# Exploring a minibinder's interface with a phage tail protein

The target, a phage major tail protein of the TP901-1 family: MKLSELMKGYTIDANYEGWVTNDDYVFAIDTNPGGKTATTPADFVVVEMGIAGLDSNLNPITQDKTYIRAGQNTMKTGTQRSFSVTGDRYVGDEAQDYCLAHERKYGTGNKVVVNYLYFNILNGKGEKGQCSIIVNSDGSGNAGESSSINIEFKKQGKTPEEFEYSAS

The starting design, a 73-residue helical minibinder: SNLREEVFEAQELAVAAGVSPLTYVRVMRHLRLAMKRVIEAREAGGASDDDRRFVRRRVREARRLIREWLRAQ

The two are predicted to dock like this:
Amino acid sequence: MKLSELMKGYTIDANYEGWVTNDDYVFAIDTNPGGKTATTPADFVVVEMGIAGLDSNLNPITQDKTYIRAGQNTMKTGTQRSFSVTGDRYVGDEAQDYCLAHERKYGTGNKVVVNYLYFNILNGKGEKGQCSIIVNSDGSGNAGESSSINIEFKKQGKTPEEFEYSAS
Amino acid sequence: SNLREEVFEAQELAVAAGVSPLTYVRVMRHLRLAMKRVIEAREAGGASDDDRRFVRRRVREARRLIREWLRAQ
């Protein structure tokens, strides 16, 4: 499903005040290899069909140092944003078909880099960035065993930026 | 098994009904939990009666949210 189809006719309350759960977040990717120039939110596809889990992790990177007069200190040196998706293979879903295409399974570099959006639908706020599509399993398990798909989306390039959803 | 089909049918119903984004993500939370149990049961060699009840309860809740949204239109 295109993100524009999901959001059609919906007015976001940018001033929403209240509880938020992980149920209120949307994860979407574009289908443009190399994360090439700006796609509008309308060009993104929601990662949802057949998905059993979507884990969102910041994976902070830290370094502990002991200074003679200051003792042990912790320095944050980075963040490796990741998303992990598990589910069953549904042939015909645009997001799955793109991620599980030959070019994403066996490709490297820019062939597996896409733009992503991850935002709260209640206030329309979240992040945008680039990620590498990393297929760990494609659902092609042996006969008699069900196998799931497993796809990771790991930060690529610059630090993710703040994002506010707009229909344009 | 038919449990996976029940999960997909409920998702297709939400899409076909054109539910709001808020309703859709809440529907999909139930269906993800159902799908997780389907996959876990399959990896454990088959669905128990408890697994089947759990999946069907989640699908029922998802369908209830869709019906309530349709009623409010």
């Amino acid at each position: 499903m295109k993100l524009s189809e999901l959001m059609k006719g919906y007015t976001i309350d940018a001033n929403y005040e209240g509880w938020v759960t992980n149920d209120d977040y949307v994860f979407a990717i574009d289908t443009n290899p190399g994360g090439k120039t700006a796609t509008t939110p309308a060009d993104f596809v929601v990662v949802e069909m057949g998905i059993a889990g979507l884990d969102s992790n910041l994976n902070p990177i830290t370094q502990d140092k002991t200074y003679i007069r200051a003792g042990q200190n912790t320095m944050k040196t980075g963040t490796q944003r990741s998303f992990s998706v598990t589910g069953d293979r549904y042939v015909g879903d645009e997001a799955q078909d793109y991620c599980l295409a030959h070019e994403r399974k066996y490709g490297t570099g820019n062939k597996v880099v896409v733009n992503y959006l991850y935002f709260n639908i209640l206030n329309g706020k979240g992040e945008k960035g680039q990620c590498s599509i990393i297929v760990n399993s494609d659902g092609s398990g042996n006969a008699g065993e069900s196998s799931s798909i497993n796809i990771e989306f790991k930060k690529q390039g610059k630090t993710p930026e703040e994002f506010e959803y707009s229909a344009s | 098994s038919n449990l996976r089909e029940e999960v997909f049918e409920a998702q297709e119903l939400a899409v076909a009904a054109g539910v709001s984004p808020l309703t859709y993500v809440r529907v999909m939370r139930h269906l993800r939990l159902a799908m997780k149990r389907v996959i876990e049961a399959r990896e454990a060699g088959g669905a128990s009666d408890d697994d089947r009840r759990f999946v069907r309860r989640r699908v029922r809740e998802a369908r209830r949210l869709i019906r309530e949204w349709l009623r409010a239109q």

In the starting model, the binder's first two helices lay across a mixed surface. The target offered a hydrophobic patch around Leu6, Met7, Tyr10 and Ile121, a middle stretch from Glu48 to Ala52, and acidic side chains at Asp23, Asp24 and Asp88. All structures and effects on binding here are computed, so they are presumably reasonable guesses, but none was measured.

Each mutant carried one replacement in the binder and was compared with the incumbent, the best design up to that point.

## 1. Glu43Trp

Glu43Trp, in helix 2, scored far below the starting design. The glutamate had made no steady contact with the target, and with tryptophan the complex could not be modelled reliably. A bulky ring may have been hard to accommodate, though there was no lost contact to blame.

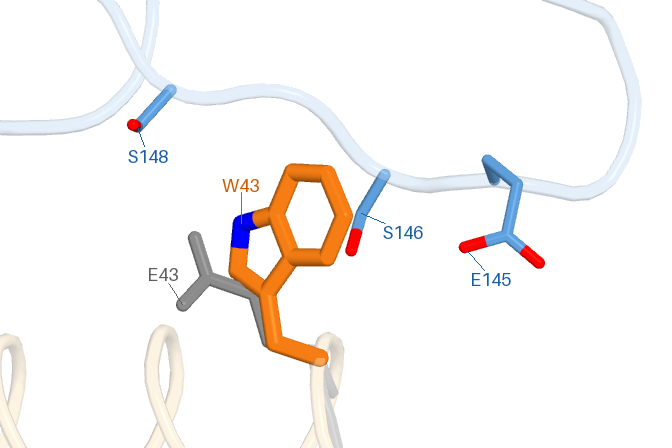
Glu43Trp laid onto the starting pose near target Glu145, Ser146 and Ser148, with the old side chain gray, the new one orange and target residues blue. The close-ups each come from a single predicted structure, whose polar contacts are dashed; the text counts only contacts that most of the models share.

## 2. Ile39Ala

Ile39Ala also fell far below the starting design. This helix 2 isoleucine had rested against the target's Gly87, Asp88 and Ser148, whereas the mutant had no convincing placement. Glycine leaves room for a partner's side chain to come close, and alanine was probably too small to fill that space.

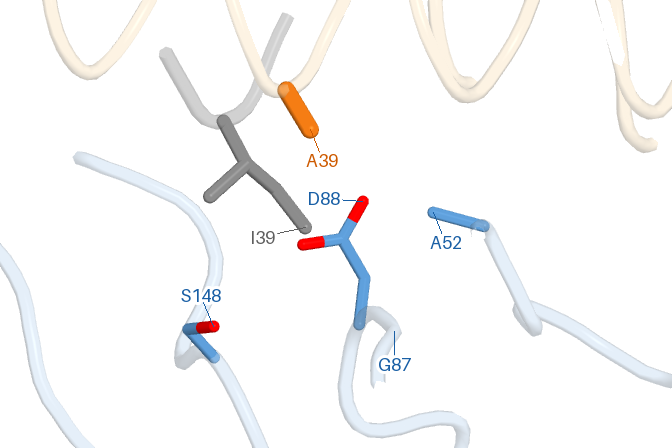
Ile39Ala beside target Ala52, Gly87, Asp88 and Ser148.

## 3. Gln11Arg

Gln11Arg, in helix 1, scored far above the starting design and became the incumbent. Glutamine had simply leaned on the target's Met49. Arginine kept that contact and added a salt bridge to target Glu48, the likely source of the gain: its long stem can lie along a methionine while its charged tip meets a carboxylate.

Nearby, binder Tyr24 switched from packing against Glu48 to hydrogen bonding with it. Binder Met35 picked up target Ile51, while Phe8 and Met28 loosened from target Gly50 and Glu48, respectively.

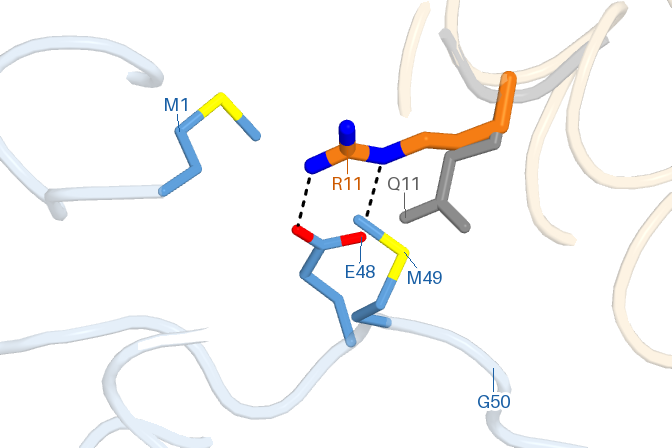
Gln11Arg with target Met1, Glu48, Met49 and Gly50.

## 4. Glu12Lys

Glu12Lys came in below the incumbent, which now carried Arg11. The helix 1 glutamate had only grazed target Met49, and lysine found no lasting partner. Binder Phe8 and Leu22 actually gained packing, on target Gly50 and Leu122, so the contacts did not explain the decline.

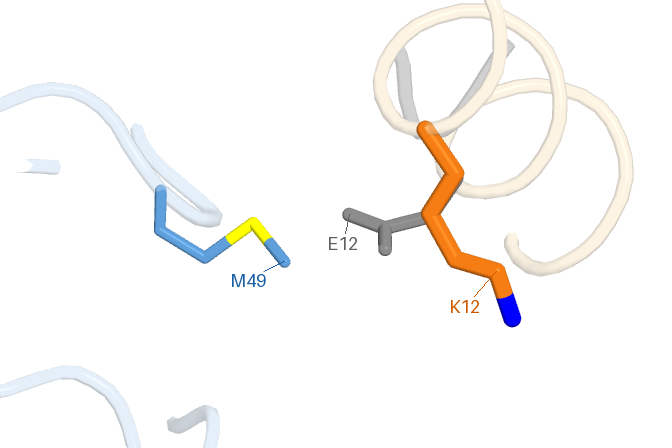
Glu12Lys near target Met49.

## 5. Arg11Leu

With Arg11Leu, the design dropped far below the incumbent. Arginine had engaged both Glu48 and Met49 on the target, and the leucine mutant gave no dependable pose. Leucine might suit a methionine neighbor, but it cannot pair with a carboxylate. The position seemed to want a long polar side chain, preferably a positive one.

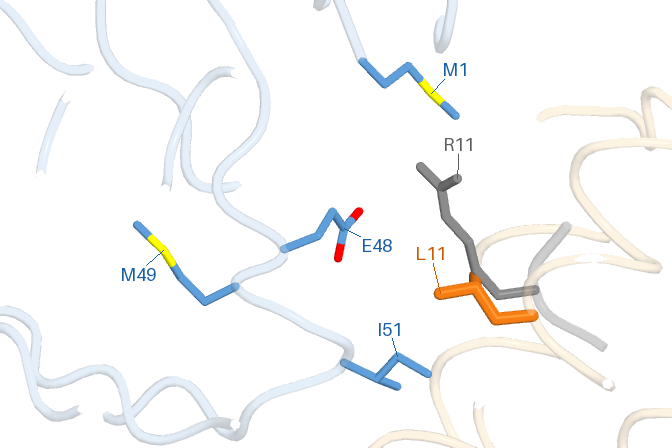
Arg11Leu with target Met1, Glu48, Met49 and Ile51.

## 6. Arg29Leu

Arg29Leu, in helix 2, landed far below the incumbent. The arginine had packed against target Asp23, formed a salt bridge with it and hydrogen bonded to target Thr21. Leucine could supply neither polar interaction, which may be why the binder's position became uncertain.

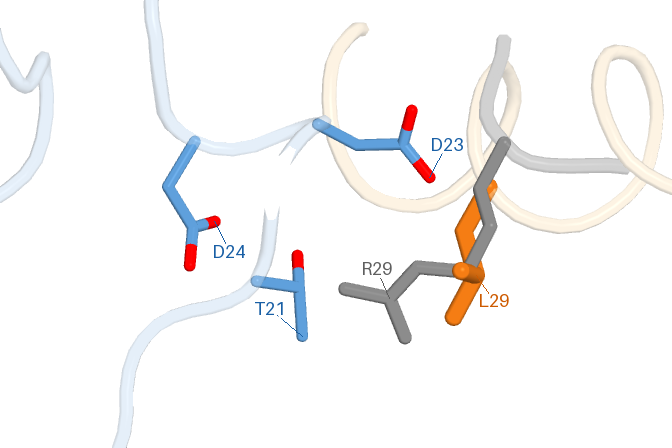
Arg29Leu facing target Thr21, Asp23 and Asp24.

## 7. Met28Arg

Met28Arg scored above the incumbent and took its place, so the design now carried both Arg11 and Arg28. The helix 2 methionine had only brushed target Glu48. Arginine instead donated hydrogen bonds to the backbone of target Asp23 and Tyr25. Backbone carbonyls are good partners for a guanidinium group, and the replacement plausibly turned an underused position into an anchor.

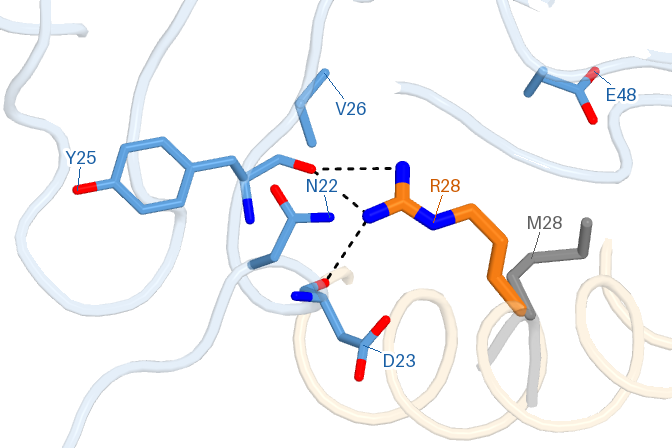
Met28Arg among target Asn22, Asp23, Tyr25, Val26 and Glu48.

## 8. Arg42Ala

Arg42Ala scored far below the new incumbent. From helix 2, the arginine had formed a salt bridge with target Asp88, hydrogen bonded to Ser146 and Ser148, and packed against Ser146. Alanine made only glancing contact with target Glu145 and Ser146. Losing a whole polar network with one side chain probably accounted for the drop.

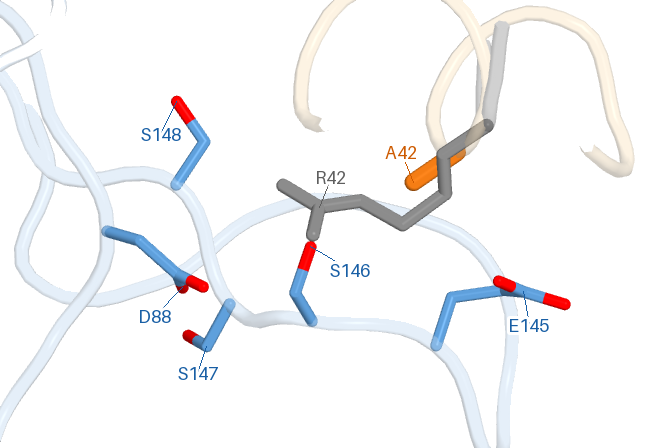
Arg42Ala with target Asp88 and residues Glu145 to Ser148.

## 9. Arg29Val

Arg29Val ended up far below the incumbent. Valine still packed against target Asp23, but the salt bridge was gone. Binder Arg32 took up a bridge to Asp23 and Arg28 formed one with target Glu48, while Pro21 lost its contact with target Leu6. Together with the leucine mutant, this suggested that position 29 needed its own charge, even when a neighbor could reach the same aspartate.

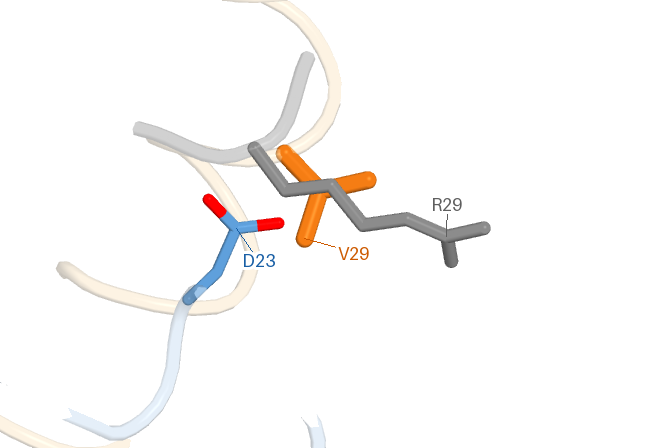
Arg29Val next to target Asp23.

## 10. Leu70Ala

Leu70Ala scored about level with the incumbent and was not carried forward. Neither side chain at this helix 3 position held a contact with the target, consistent with its distance from the interface. Binder Leu22 gained a contact with target Tyr10, to no evident benefit.

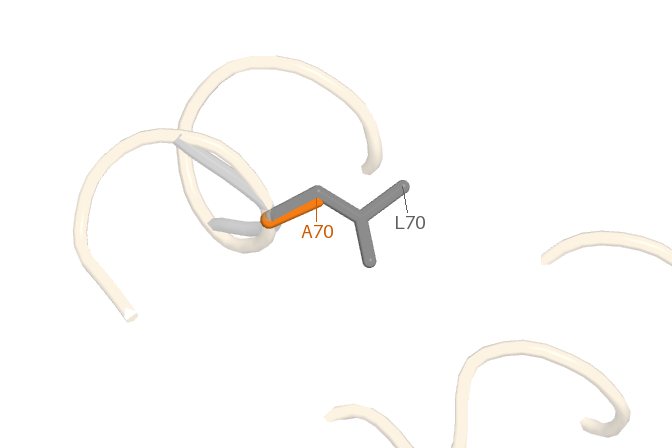
Leu70Ala, with no target residue close enough to be drawn.

## 11. Arg42Tyr

Arg42Tyr put the design far below the incumbent. Tyrosine packed against target Glu145 and made a hydrogen bond involving backbone with target Asn142, while binder Met35 lost touch with target Ile51. The new contacts apparently could not make up for arginine's links to Asp88 and the two serines.

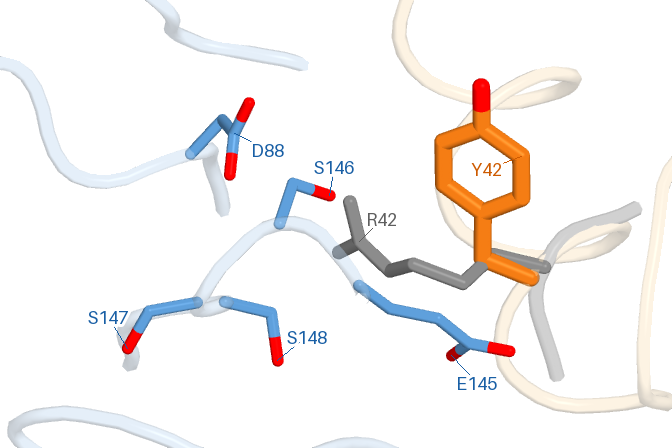
Arg42Tyr beside target Asp88, Glu145, Ser146 and Ser148.

## 12. Arg28Leu

The Arg28Leu mutant scored far below the incumbent. Leucine's side chain cannot donate the hydrogen bonds that arginine had made to the backbone of target Asp23 and Tyr25, and no trustworthy pose emerged. Methionine, also nonpolar, had been tolerated here, so leucine's branched, less adaptable shape may have added to the cost.

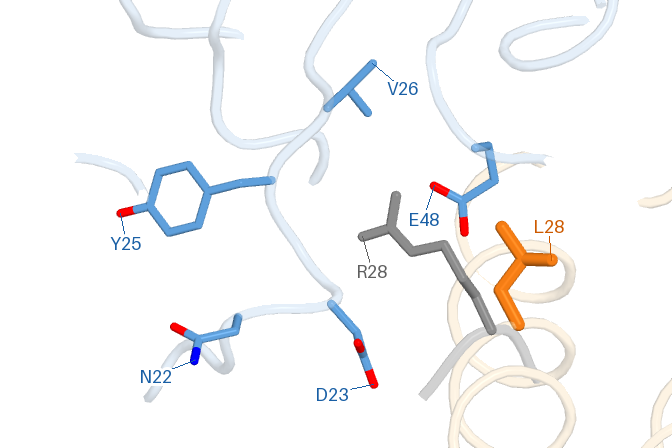
Arg28Leu near target Asp23, Tyr25, Val26 and Glu48.

## 13. Met35Tyr

Met35Tyr, in helix 2, came out far below the incumbent. Tyrosine kept methionine's packing against target Ile51, Ala52 and Asp88, and added a contact with Gly50 and a hydrogen bond to Asp88. Binder Arg28 also gained a salt bridge to target Glu48.

However, binder Arg29 lost its bridge to target Asp23, Arg4 its packing on Asp88, and Arg32 its packing on Ile51. The rigid ring may have nudged the binder out of its seat, improving local contacts at the expense of others.

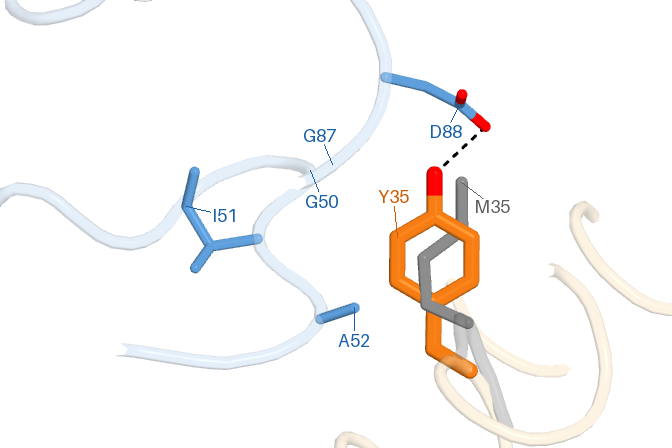
Arg-flanked helix 2 replacement Met35Tyr against target Gly50, Ile51, Ala52, Gly87 and Asp88.

## 14. Arg42Asn

Arg42Asn scored far below the incumbent. Asparagine preserved the hydrogen bond to target Ser146 but lost both Ser148 and the Asp88 salt bridge. Binder Met35 shifted from target Asp88 toward Gly50, and new contacts from Leu22 to target Tyr10 and from Arg32 to target Asp23 did not rescue the design. A short, neutral amide seemingly covered too little of arginine's job.

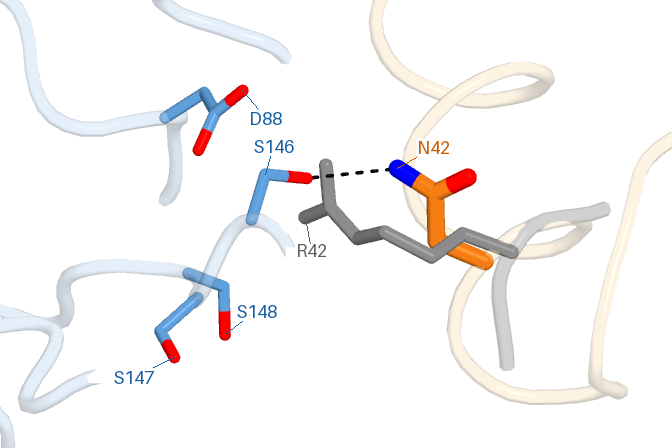
Arg42Asn with target Asp88, Ser146, Ser147 and Ser148.

## 15. Arg42Phe

Arg42Phe likewise sank far below the incumbent. The ring lay against target Glu145 and Ser146 but could form none of arginine's hydrogen bonds or its salt bridge. Binder Val25 gained target Asp23, and Met35 lost Ile51, as it had with tyrosine here. Aromatic bulk looked like a poor match for this polar corner.

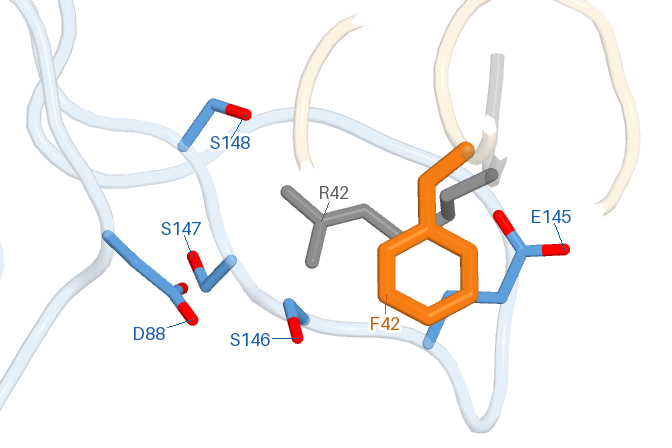
Arg42Phe near target Asp88, Glu145, Ser146 and Ser148.

## 16. Arg42Gln

Arg42Gln scored far below the incumbent, and the prediction settled on no reliable arrangement. Glutamine can donate hydrogen bonds, but it is shorter than arginine and uncharged. Every replacement tried here gave up the charge that paired with target Asp88, making that salt bridge the likeliest common explanation.

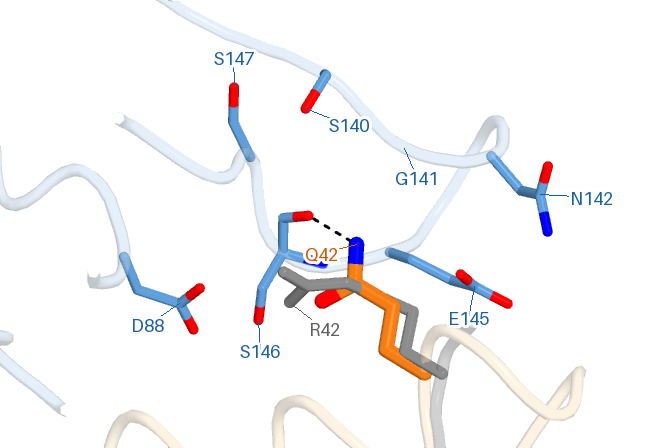
Arg42Gln with target Asp88, Asn142, Glu145 and Ser146 among the residues drawn.

## What this target wants

The best design combined Gln11Arg + Met28Arg. It scored far above the start and had a confidently predicted interface.

Its sequence: SNLREEVFEARELAVAAGVSPLTYVRVRRHLRLAMKRVIEAREAGGASDDDRRFVRRRVREARRLIREWLRAQ

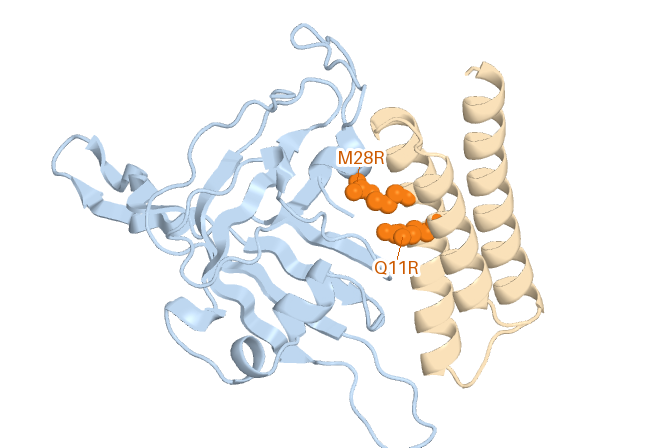
The whole final complex, with the target pale blue, the binder pale orange and the side chains that differ from the start as orange spheres.

The predictions favored arginine at four binder positions, each with specific partners on the target: 11 for Glu48 and Met49, 28 for the backbone of Asp23 and Tyr25, 29 for Asp23, and 42 for Asp88, Ser146 and Ser148. Placement seemed to matter more than net charge, since a lysine at position 12 found no partner and scored lower.

They also favored well-fitted nonpolar side chains along helix 2: a flexible methionine at 35 against target Ile51, Ala52 and Asp88, and an isoleucine at 39 over Gly87. Binder Phe8, Pro21, Leu22, Tyr24 and Val25 covered the target's hydrophobic residues, while Arg4 paired with Asp88 and Arg32 packed on Ile51, though none of these was varied.

For predicted binding, the changes to avoid were swapping any of the four key arginines for a neutral residue, shrinking Ile39 to alanine, and placing a large aromatic ring at 35, 42 or 43.